# Designing a nanobody against a Bacteroidota exonuclease domain

A surface that mixes oily and charged side chains poses a chemical problem: a binder must cover the nonpolar parts without stranding polar groups away from water. Our target, an exonuclease domain-containing protein from Bacteroidota, presents such a surface, with tyrosines, isoleucines and an arginine on a helix and further nonpolar and polar groups nearby. All structures and effects here come from computation, so they are plausible predictions that no experiment has checked.

Target sequence: MYAIIDVETTGVNAKSDRLTEIAIIIFDGEKIVKEYSSLINPEREIPYYITRITGINNSMVNSAPKFYELAKSIVEITEGCTFVAHNAAFDYRFIRAEFESLGYNYERETLDTIKLARKSIPGLRSYSLGKLCDEIGIEINNRHRAMGDAQATVELFKRIYQF

Starting nanobody: QVQLQESGGGLVQPGGSLRLSCAASGSTANIFSRGWYRQAPGKQRELVAAILSDGDINYADSVKGRFTISRDNAKNTVYLQMNSLKPEDTAVYYCTAFDLEKFALYWGQGTQVTVSS

This is the structural model for those sequences.
């Protein structure tokens, strides 16, 4: 069982920035068995350049649940799953930092689709999700929104991972 | 990597002006945003002003009408003109560049601005 995860954030630093959106796709190696997504109230302002990238603004997240309100669901949905993400260290650090603030030790085995793609499809000029998907013909819907990016990551994972 | 070099900080009386400069070098092709953050003692860093690759500009409410961000693309330099300075503007000012491709925020070393009589 694999949990393909994508997050959006207020910035690049898991210690000082917060989550604004999460998507989780549970994949059993053959098919998608569950999809989950939510906006998250980061309890701080989103920098303008982030809003321009993601389309997520302060008014959208002010009405969203805070991370502690989603924490139990995230643990339950991802239980027994390998944590899969494109640049997994980024998403994993952010999620772990949110759980740490609640006193919970969130720990999973991780797989990074950038590392898998470098091994499976060497020699590309970029392994960012957008450029990699362009190179191999995967369409991304709603780029920079968590579910759209997570769905593209599932398609990438299917192509590059030996199940 | 992007390297950023600030200049122009210093000591100024309330009501005075300073102009900060930030020159960028290195791999700047994918820079989506250039901007300025500041950090006062005991406070978190805050975004002051940003200019996007398409020319769109944003300011923190606390500096609107007093500060102006601008750029010179030929010199790879952004500027922050700070007018009508107040004691609460006292902070270390950092210029930044955000690379969308790498999802990385680069920082200058910081320049001190002190507004005091």
């Amino acid at each position: 069982m694999y949990a393909i995860i994508d997050v959006e954030t207020t910035g690049v630093n898991a210690k000082s920035d917060r989550l604004t959106e999460i998507a989780i796709i549970i994949f059993d190696g053959e098919k998608i068995v569950k999809e989950y997504s939510s906006l998250i109230n980061p309890e701080r302002e989103i920098p303008y350049y982030i809003t321009r990238i993601t389309g997520i603004n302060n008014s959208m997240v002010n009405s969203a649940p805070k991370f502690y309100e989603l924490a139990k669901s995230i643990v339950e949905i991802t239980e027994g799953c390998t944590f899969v993400a494109h640049n997994a260290a980024f998403d994993y650090r952010f999620i772990r930092a949110e759980f740490e603030s609640l006193g919970y030790n969130y720990e999973r085995e991780t797989l990074d689709t950038i590392k898998l793609a470098r091994k499976s499809i060497p020699g590309l000029r970029s392994y960012s999700l957008g450029k990699l998907c362009d190179e191999i013909g995967i369409e991304i819907n709603n780029r920079h929104r968590a579910m759209g990016d997570a769905q593209a990551t599932v398609e990438l994972f299917k192509r590059i991972y030996q199940f | 990597q992007v390297q950023l070099q600030e200049s122009g900080g210093g000591l100024v009386q309330p009501g005075g002006s300073l102009r900060l400069s930030c020159a960028a070098s290195g791999s700047t092709a994918n820079i989506f945003s250039r901007g300025w953050y500041r950090q006062a003692p005991g406070k978190q860093r805050e975004l002051v002003a940003a200019i996007l690759s398409d020319g769109d500009i944003n300011y923190a409410d606390s500096v609107k009408g007093r500060f102006t961000i601008s750029r010179d693309n030929a010199k790879n330099t952004v500027y922050l003109q700070m007018n009508s300075l107040k004691p609460e503007d006292t902070a270390v000012y950092y210029c930044t560049a955000f690379d969308l491709e790498k999802f990385a925020l680069y920082w200058g070393q910081g320049t001190q601005v002190t507004v005091s009589s």

Residues are numbered sequentially along each chain, without an antibody numbering scheme. Each round makes replacements in the nanobody and compares the result with the parent sequence, the best design up to that point.

## Round 1: F32Y and E101S

Together, F32Y in CDR1 and E101S in CDR3 are predicted to diminish binding greatly. In the parent, F32 lies against the target's Y49, R52 and I53, while E101 hydrogen-bonds to target S126 and S128 and forms a salt bridge with K131. Serine is shorter and uncharged, and tyrosine adds a hydroxyl that needs a partner. The variant has no reliable placement on the target, and either replacement could be responsible.

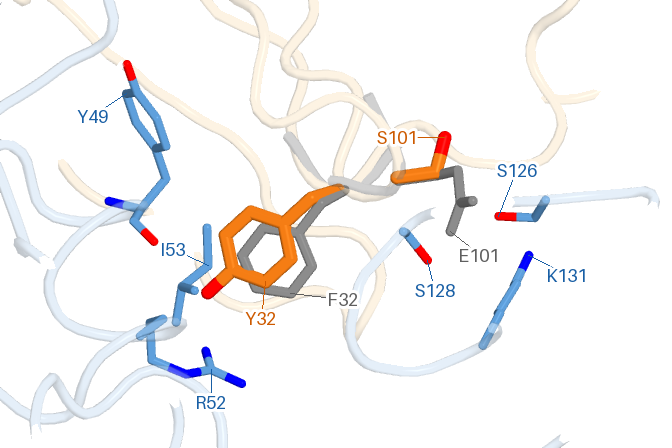
F32Y and E101S overlaid on the parent's pose near target Y49, R52, I53, S126, S128 and K131, with old side chains gray, new ones orange and target residues blue. Dashes in these pictures mark polar contacts in a single prediction; a bond that most other predictions lack is treated as absent in the text.

## Round 2: F32E

F32E alone brings a steep fall in predicted binding. Glutamate could in principle pair with target R52, but no dependable pose emerges. It probably cannot replace the flat, nonpolar face that phenylalanine offers to target Y49 and I53.

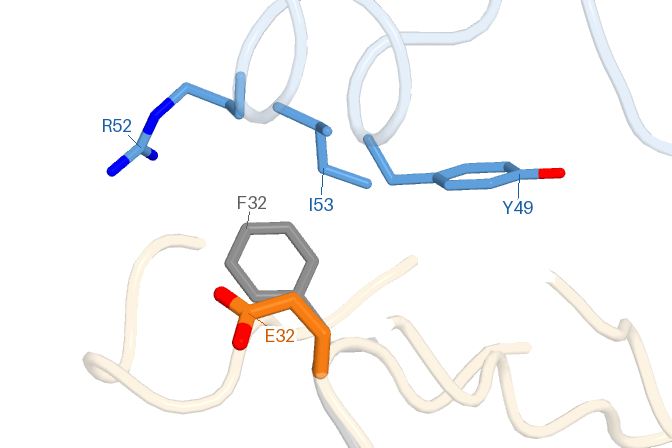
F32E beside target Y49, R52 and I53.

## Round 3: F103Y

F103Y in CDR3 is predicted to boost binding. Both rings rest on target V12 and F90, and no new hydrogen bond appears, so the contacts do not explain the gain. Tyrosine may suit a spot that is nonpolar but has polar groups at its rim. This variant becomes the parent sequence.

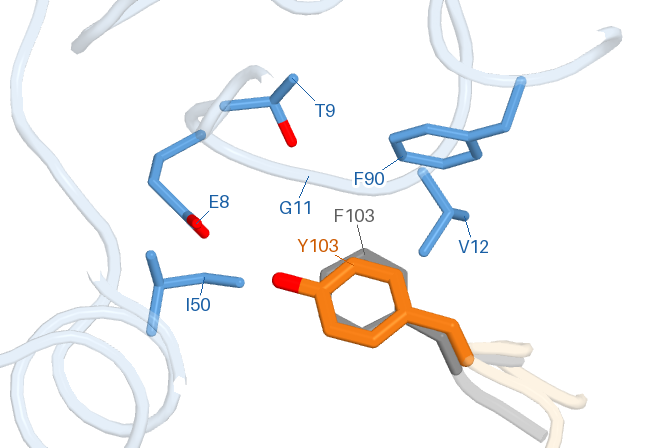
F103Y among target E8, T9, G11, V12, I50 and F90.

## Round 4: L52A and D56N

Predicted binding drops sharply with the CDR2 pair L52A and D56N. The parent's L52 nestles against the target helix around Y48 and R52, while D56 hydrogen-bonds to that tyrosine and pairs with the arginine's charge. Alanine removes most of the nonpolar bulk, and asparagine cannot form a salt bridge. Either loss might explain why the model finds no convincing complex.

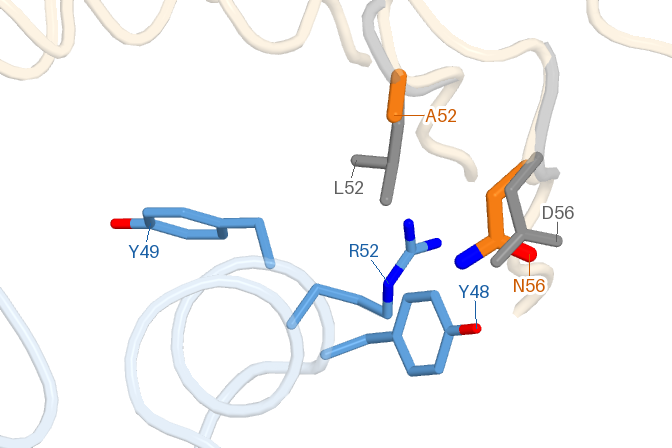
L52A and D56N superimposed on the parent's pose, with target Y48, Y49 and R52.

## Round 5: L100N

L100N in CDR3 leaves predicted binding essentially unchanged. Asparagine touches target I53 just as leucine does. Since a polar amide serves about as well as a hydrocarbon, this contact may be peripheral and partly exposed to water. The parent keeps L100.

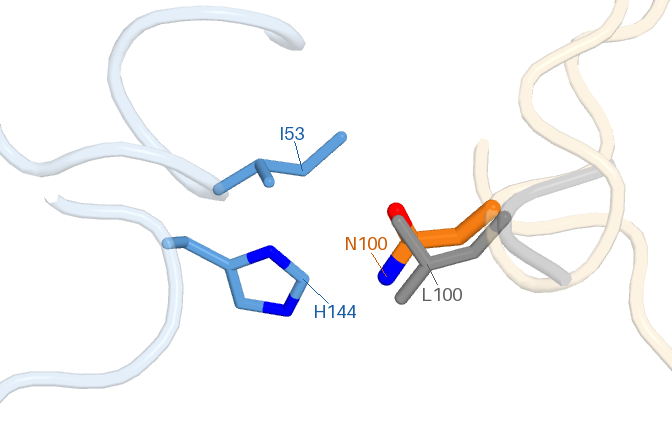
L100N near target I53 and H144.

## Round 6: F32M and F98L

Combining F32M with F98L in CDR3 is expected to diminish binding severely. In the current parent, F32 contacts target R52 and I53, and F98 sits against target V12, Y49 and I53. Both new side chains are hydrophobic, yet the pose becomes uncertain. Ring shape may matter at one or both positions.

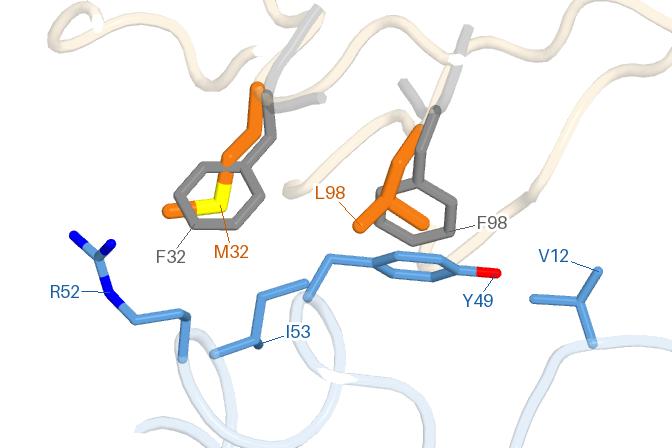
F32M and F98L with target V12, Y49, R52 and I53.

## Round 7: N30M and F98K

With N30M in CDR1 and F98K, predicted binding is much weaker. N30 only grazes target K131, whereas F98 lies on a nonpolar patch where lysine's charge would be costly to bury. That makes F98K the likelier cause, although the replacements are not separated and the variant has no trustworthy pose.

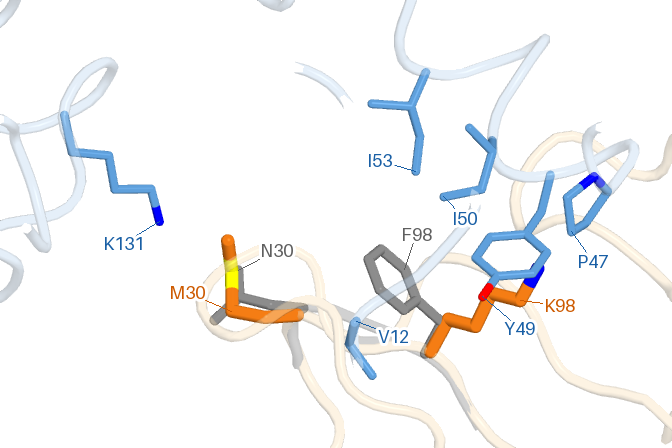
N30M and F98K laid over the parent's pose, with target V12, P47, Y49, I50, I53 and K131.

## Round 8: S33A and L105E

S33A in CDR1 and L105E in CDR3 are together predicted to boost binding greatly. Alanine keeps serine's contact with target Y49 while shedding a hydroxyl. L105 only brushes target V12 and Y49, but glutamate hydrogen-bonds to that tyrosine. Elsewhere in the nanobody, framework Y37 gains a hydrogen bond to target Y49, framework L47 now leans on it, and F98 reaches target I50.

The pair seems to seat Y49 more snugly, with nonpolar neighbors for its ring and partners for its hydroxyl. We cannot divide the credit, and both replacements enter the parent sequence.

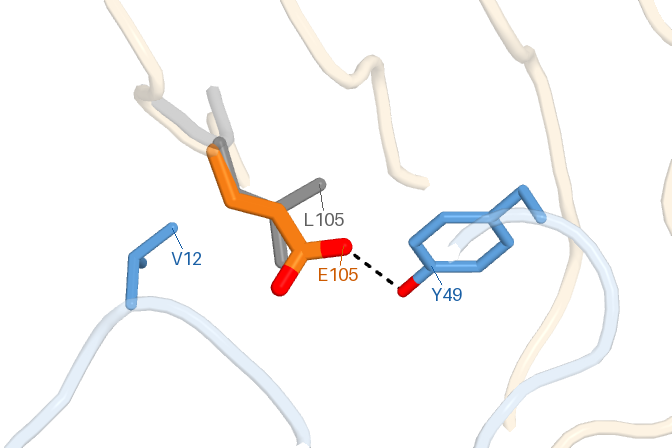
L105E next to target V12 and Y49.

## Round 9: N58P

A large loss of predicted binding follows N58P in CDR2. Proline still touches target Y48, but the nanobody's L47 loses target P47 and Y49, and its F98 loses target I50. Proline restricts the backbone and lacks an amide hydrogen, so it may distort this strand and shift the wider interface.

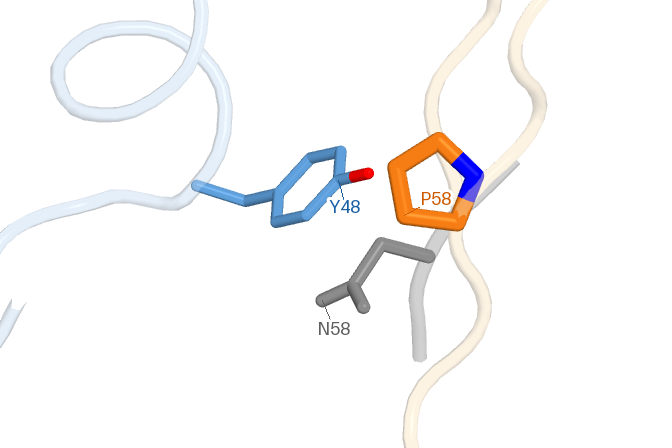
N58P beside target Y48.

## Round 10: A33P and F98D

The model predicts that A33P with F98D greatly diminishes binding. Proline constrains the backbone where A33 meets target Y49, and aspartate puts a short, charged group where F98 covers target V12, Y49, I50 and I53. Both are plausible liabilities, and the variant cannot be placed with any certainty.

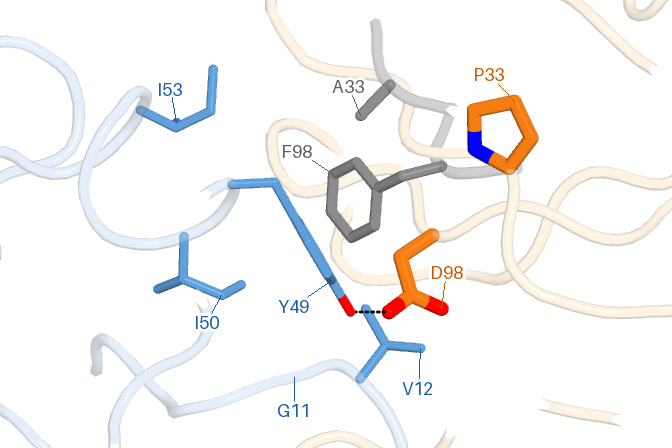
A33P and F98D near target G11, V12, Y49, I50 and I53.

## Round 11: F98S

On its own, F98S is predicted to diminish binding drastically. No credible pose remains, so changing this position is enough to upset the modelled interface. Serine is probably too small and polar to fill the space between target V12 and the helix bearing Y49, I50 and I53.

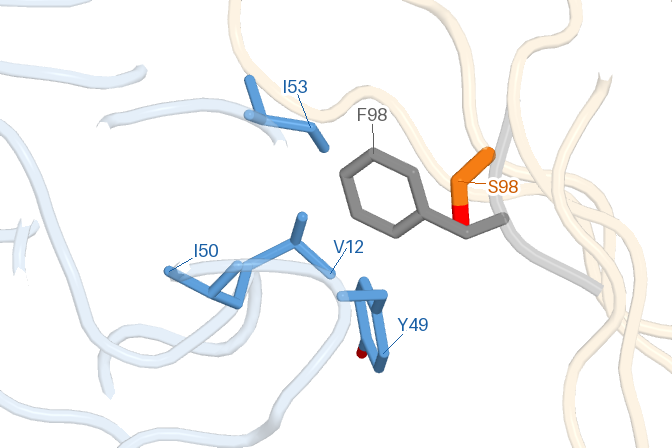
F98S facing target V12, Y49, I50 and I53.

## Round 12: E101R and E105H

E101R with E105H gives far weaker predicted binding. Arginine brings a positive charge toward target K131, where E101 forms a salt bridge alongside its hydrogen bonds to S126 and S128. Histidine alters the group that bonds to target Y49. Charge repulsion is a reasonable suspect, but the pose is unresolved and either replacement may contribute.

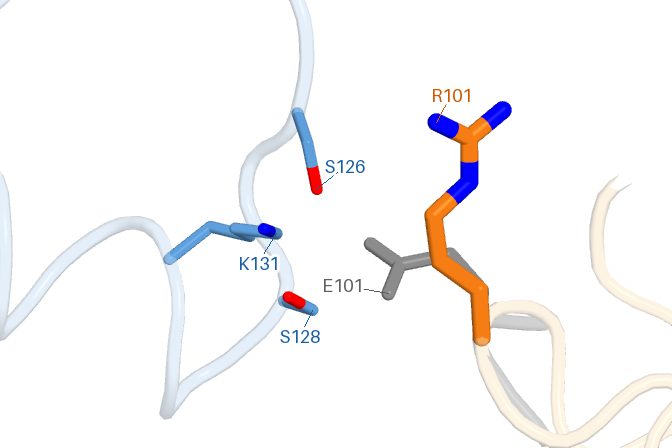
E101R near target S126, S128 and K131.

## Round 13: F32Y and Y103H

Pairing F32Y with Y103H is predicted to diminish binding substantially. Y32 keeps target Y49 and I53 but loses R52. The smaller, more polar H103 gives up target F90 and only skims V12 and N87. Packing thins at both positions, so neither can take the blame alone.

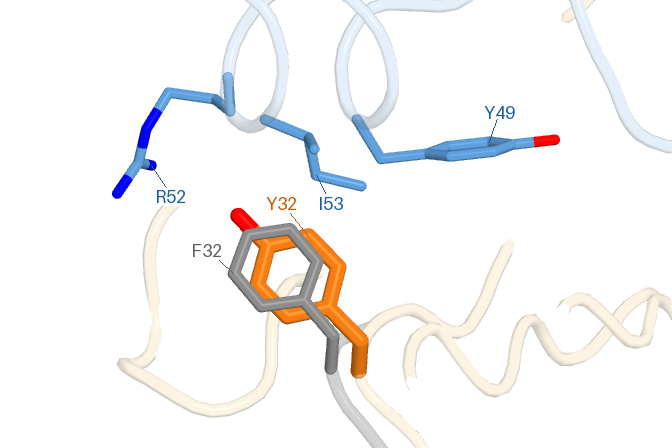
F32Y with target Y49, R52 and I53.

## Round 14: Y103V

Y103V is expected to diminish binding. Valine retains target F90 but no longer reaches V12, and a new contact between the nanobody's L52 and target Y49 evidently does not compensate. A large ring seems better able to span the two residues.

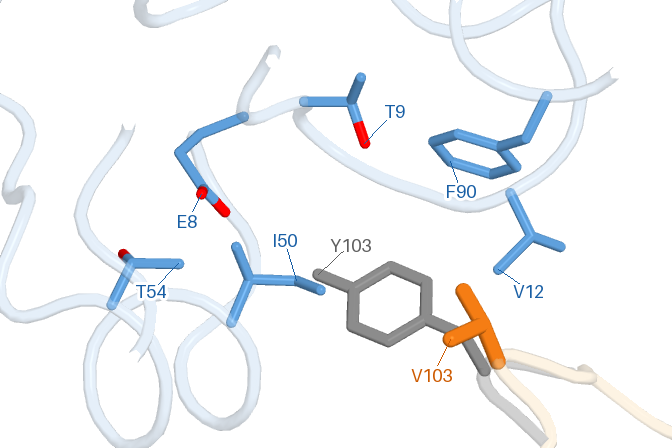
Y103V among target E8, T9, V12, I50, T54 and F90.

## Round 15: Y103W

Predicted binding holds about level with Y103W. Tryptophan keeps target V12 and F90, adds I50 and I53, and hydrogen-bonds to the backbone of target G11. The nanobody's E105 also comes against target V12. These extra contacts bring no clear gain, for reasons the structure does not reveal. Y103 stays in the parent.

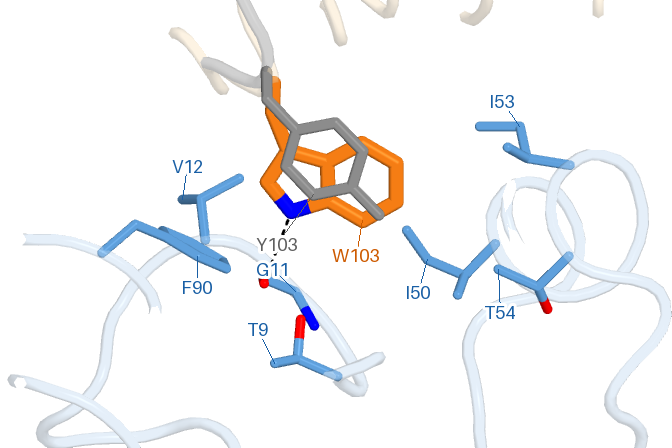
Y103W among target T9, G11, V12, I50, I53, T54 and F90.

## Round 16: D56L and F98N

D56L and F98N together cause a major decline in predicted binding. Leucine cannot make aspartate's hydrogen bond to target Y48 or its salt bridge to R52, while asparagine sets a small amide against the target's nonpolar patch. Each appears mismatched to its surroundings, and the model settles on no clear arrangement.

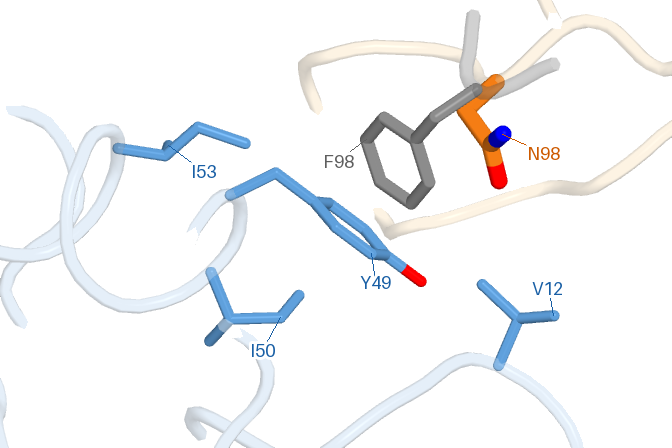
F98N near target V12, Y49, I50 and I53.

## Round 17: F98I

F98I is predicted to diminish binding heavily. Isoleucine keeps target Y49 but loses V12, I50 and I53. The disturbance spreads: the nanobody's F32 loses target R52, its Y37 no longer bonds to target Y49, and its L47 leaves target P47. Its Y103 picks up target N87, but its E105 approaches the like charge of target D17. Hydrophobicity alone appears insufficient at position 98, where the ring's reach probably keeps the interface aligned.

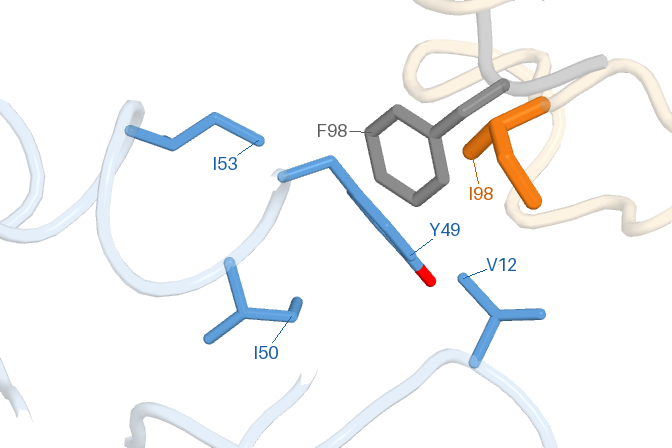
F98I with target V12, Y49, I50 and I53.

## What this target wants from a binder

The best design overall comes from round 8. It carries S33A, F103Y and L105E, has a confidently modelled interface, and is predicted to bind far better than the starting nanobody.

Final nanobody: QVQLQESGGGLVQPGGSLRLSCAASGSTANIFARGWYRQAPGKQRELVAAILSDGDINYADSVKGRFTISRDNAKNTVYLQMNSLKPEDTAVYYCTAFDLEKYAEYWGQGTQVTVSS

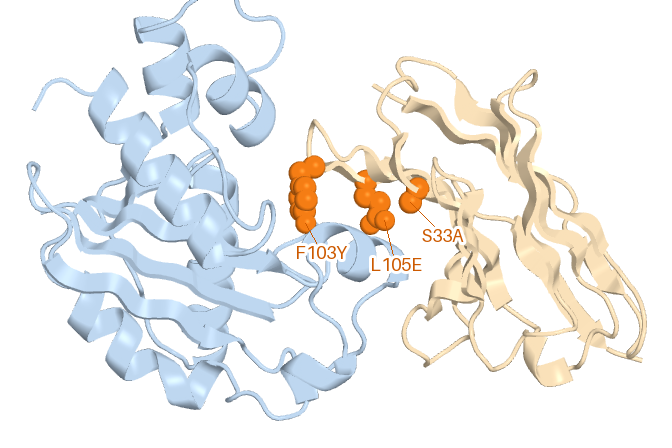
The final complex, with the target pale blue, the nanobody pale orange and side chains that differ from the start shown as orange spheres.

The predictions favor an aromatic core: F98 over target V12, Y49, I50 and I53, and F32 against target Y49, R52 and I53. Position 103 does best with a large ring, tyrosine or tryptophan, spanning target V12 and F90. Around target Y49, the favored combination is a small A33 and a hydrogen-bonding E105, supported by framework Y37 and L47. Position 100 is more forgiving, accepting leucine or asparagine.

The favored design also meets the target's positive charges with acids, D54 and D56 at R52 and E101 at K131, while its L52 covers target Y48 and R52. Support for these residues is less direct, since D54 is never varied and the others change only in pairs.

The predictions argue against giving up the ring at 98, putting an acid at 32, shrinking 103 to valine or introducing proline at 58. They favor keeping the rings that fit the target's nonpolar patch and placing polar groups where a partner awaits them.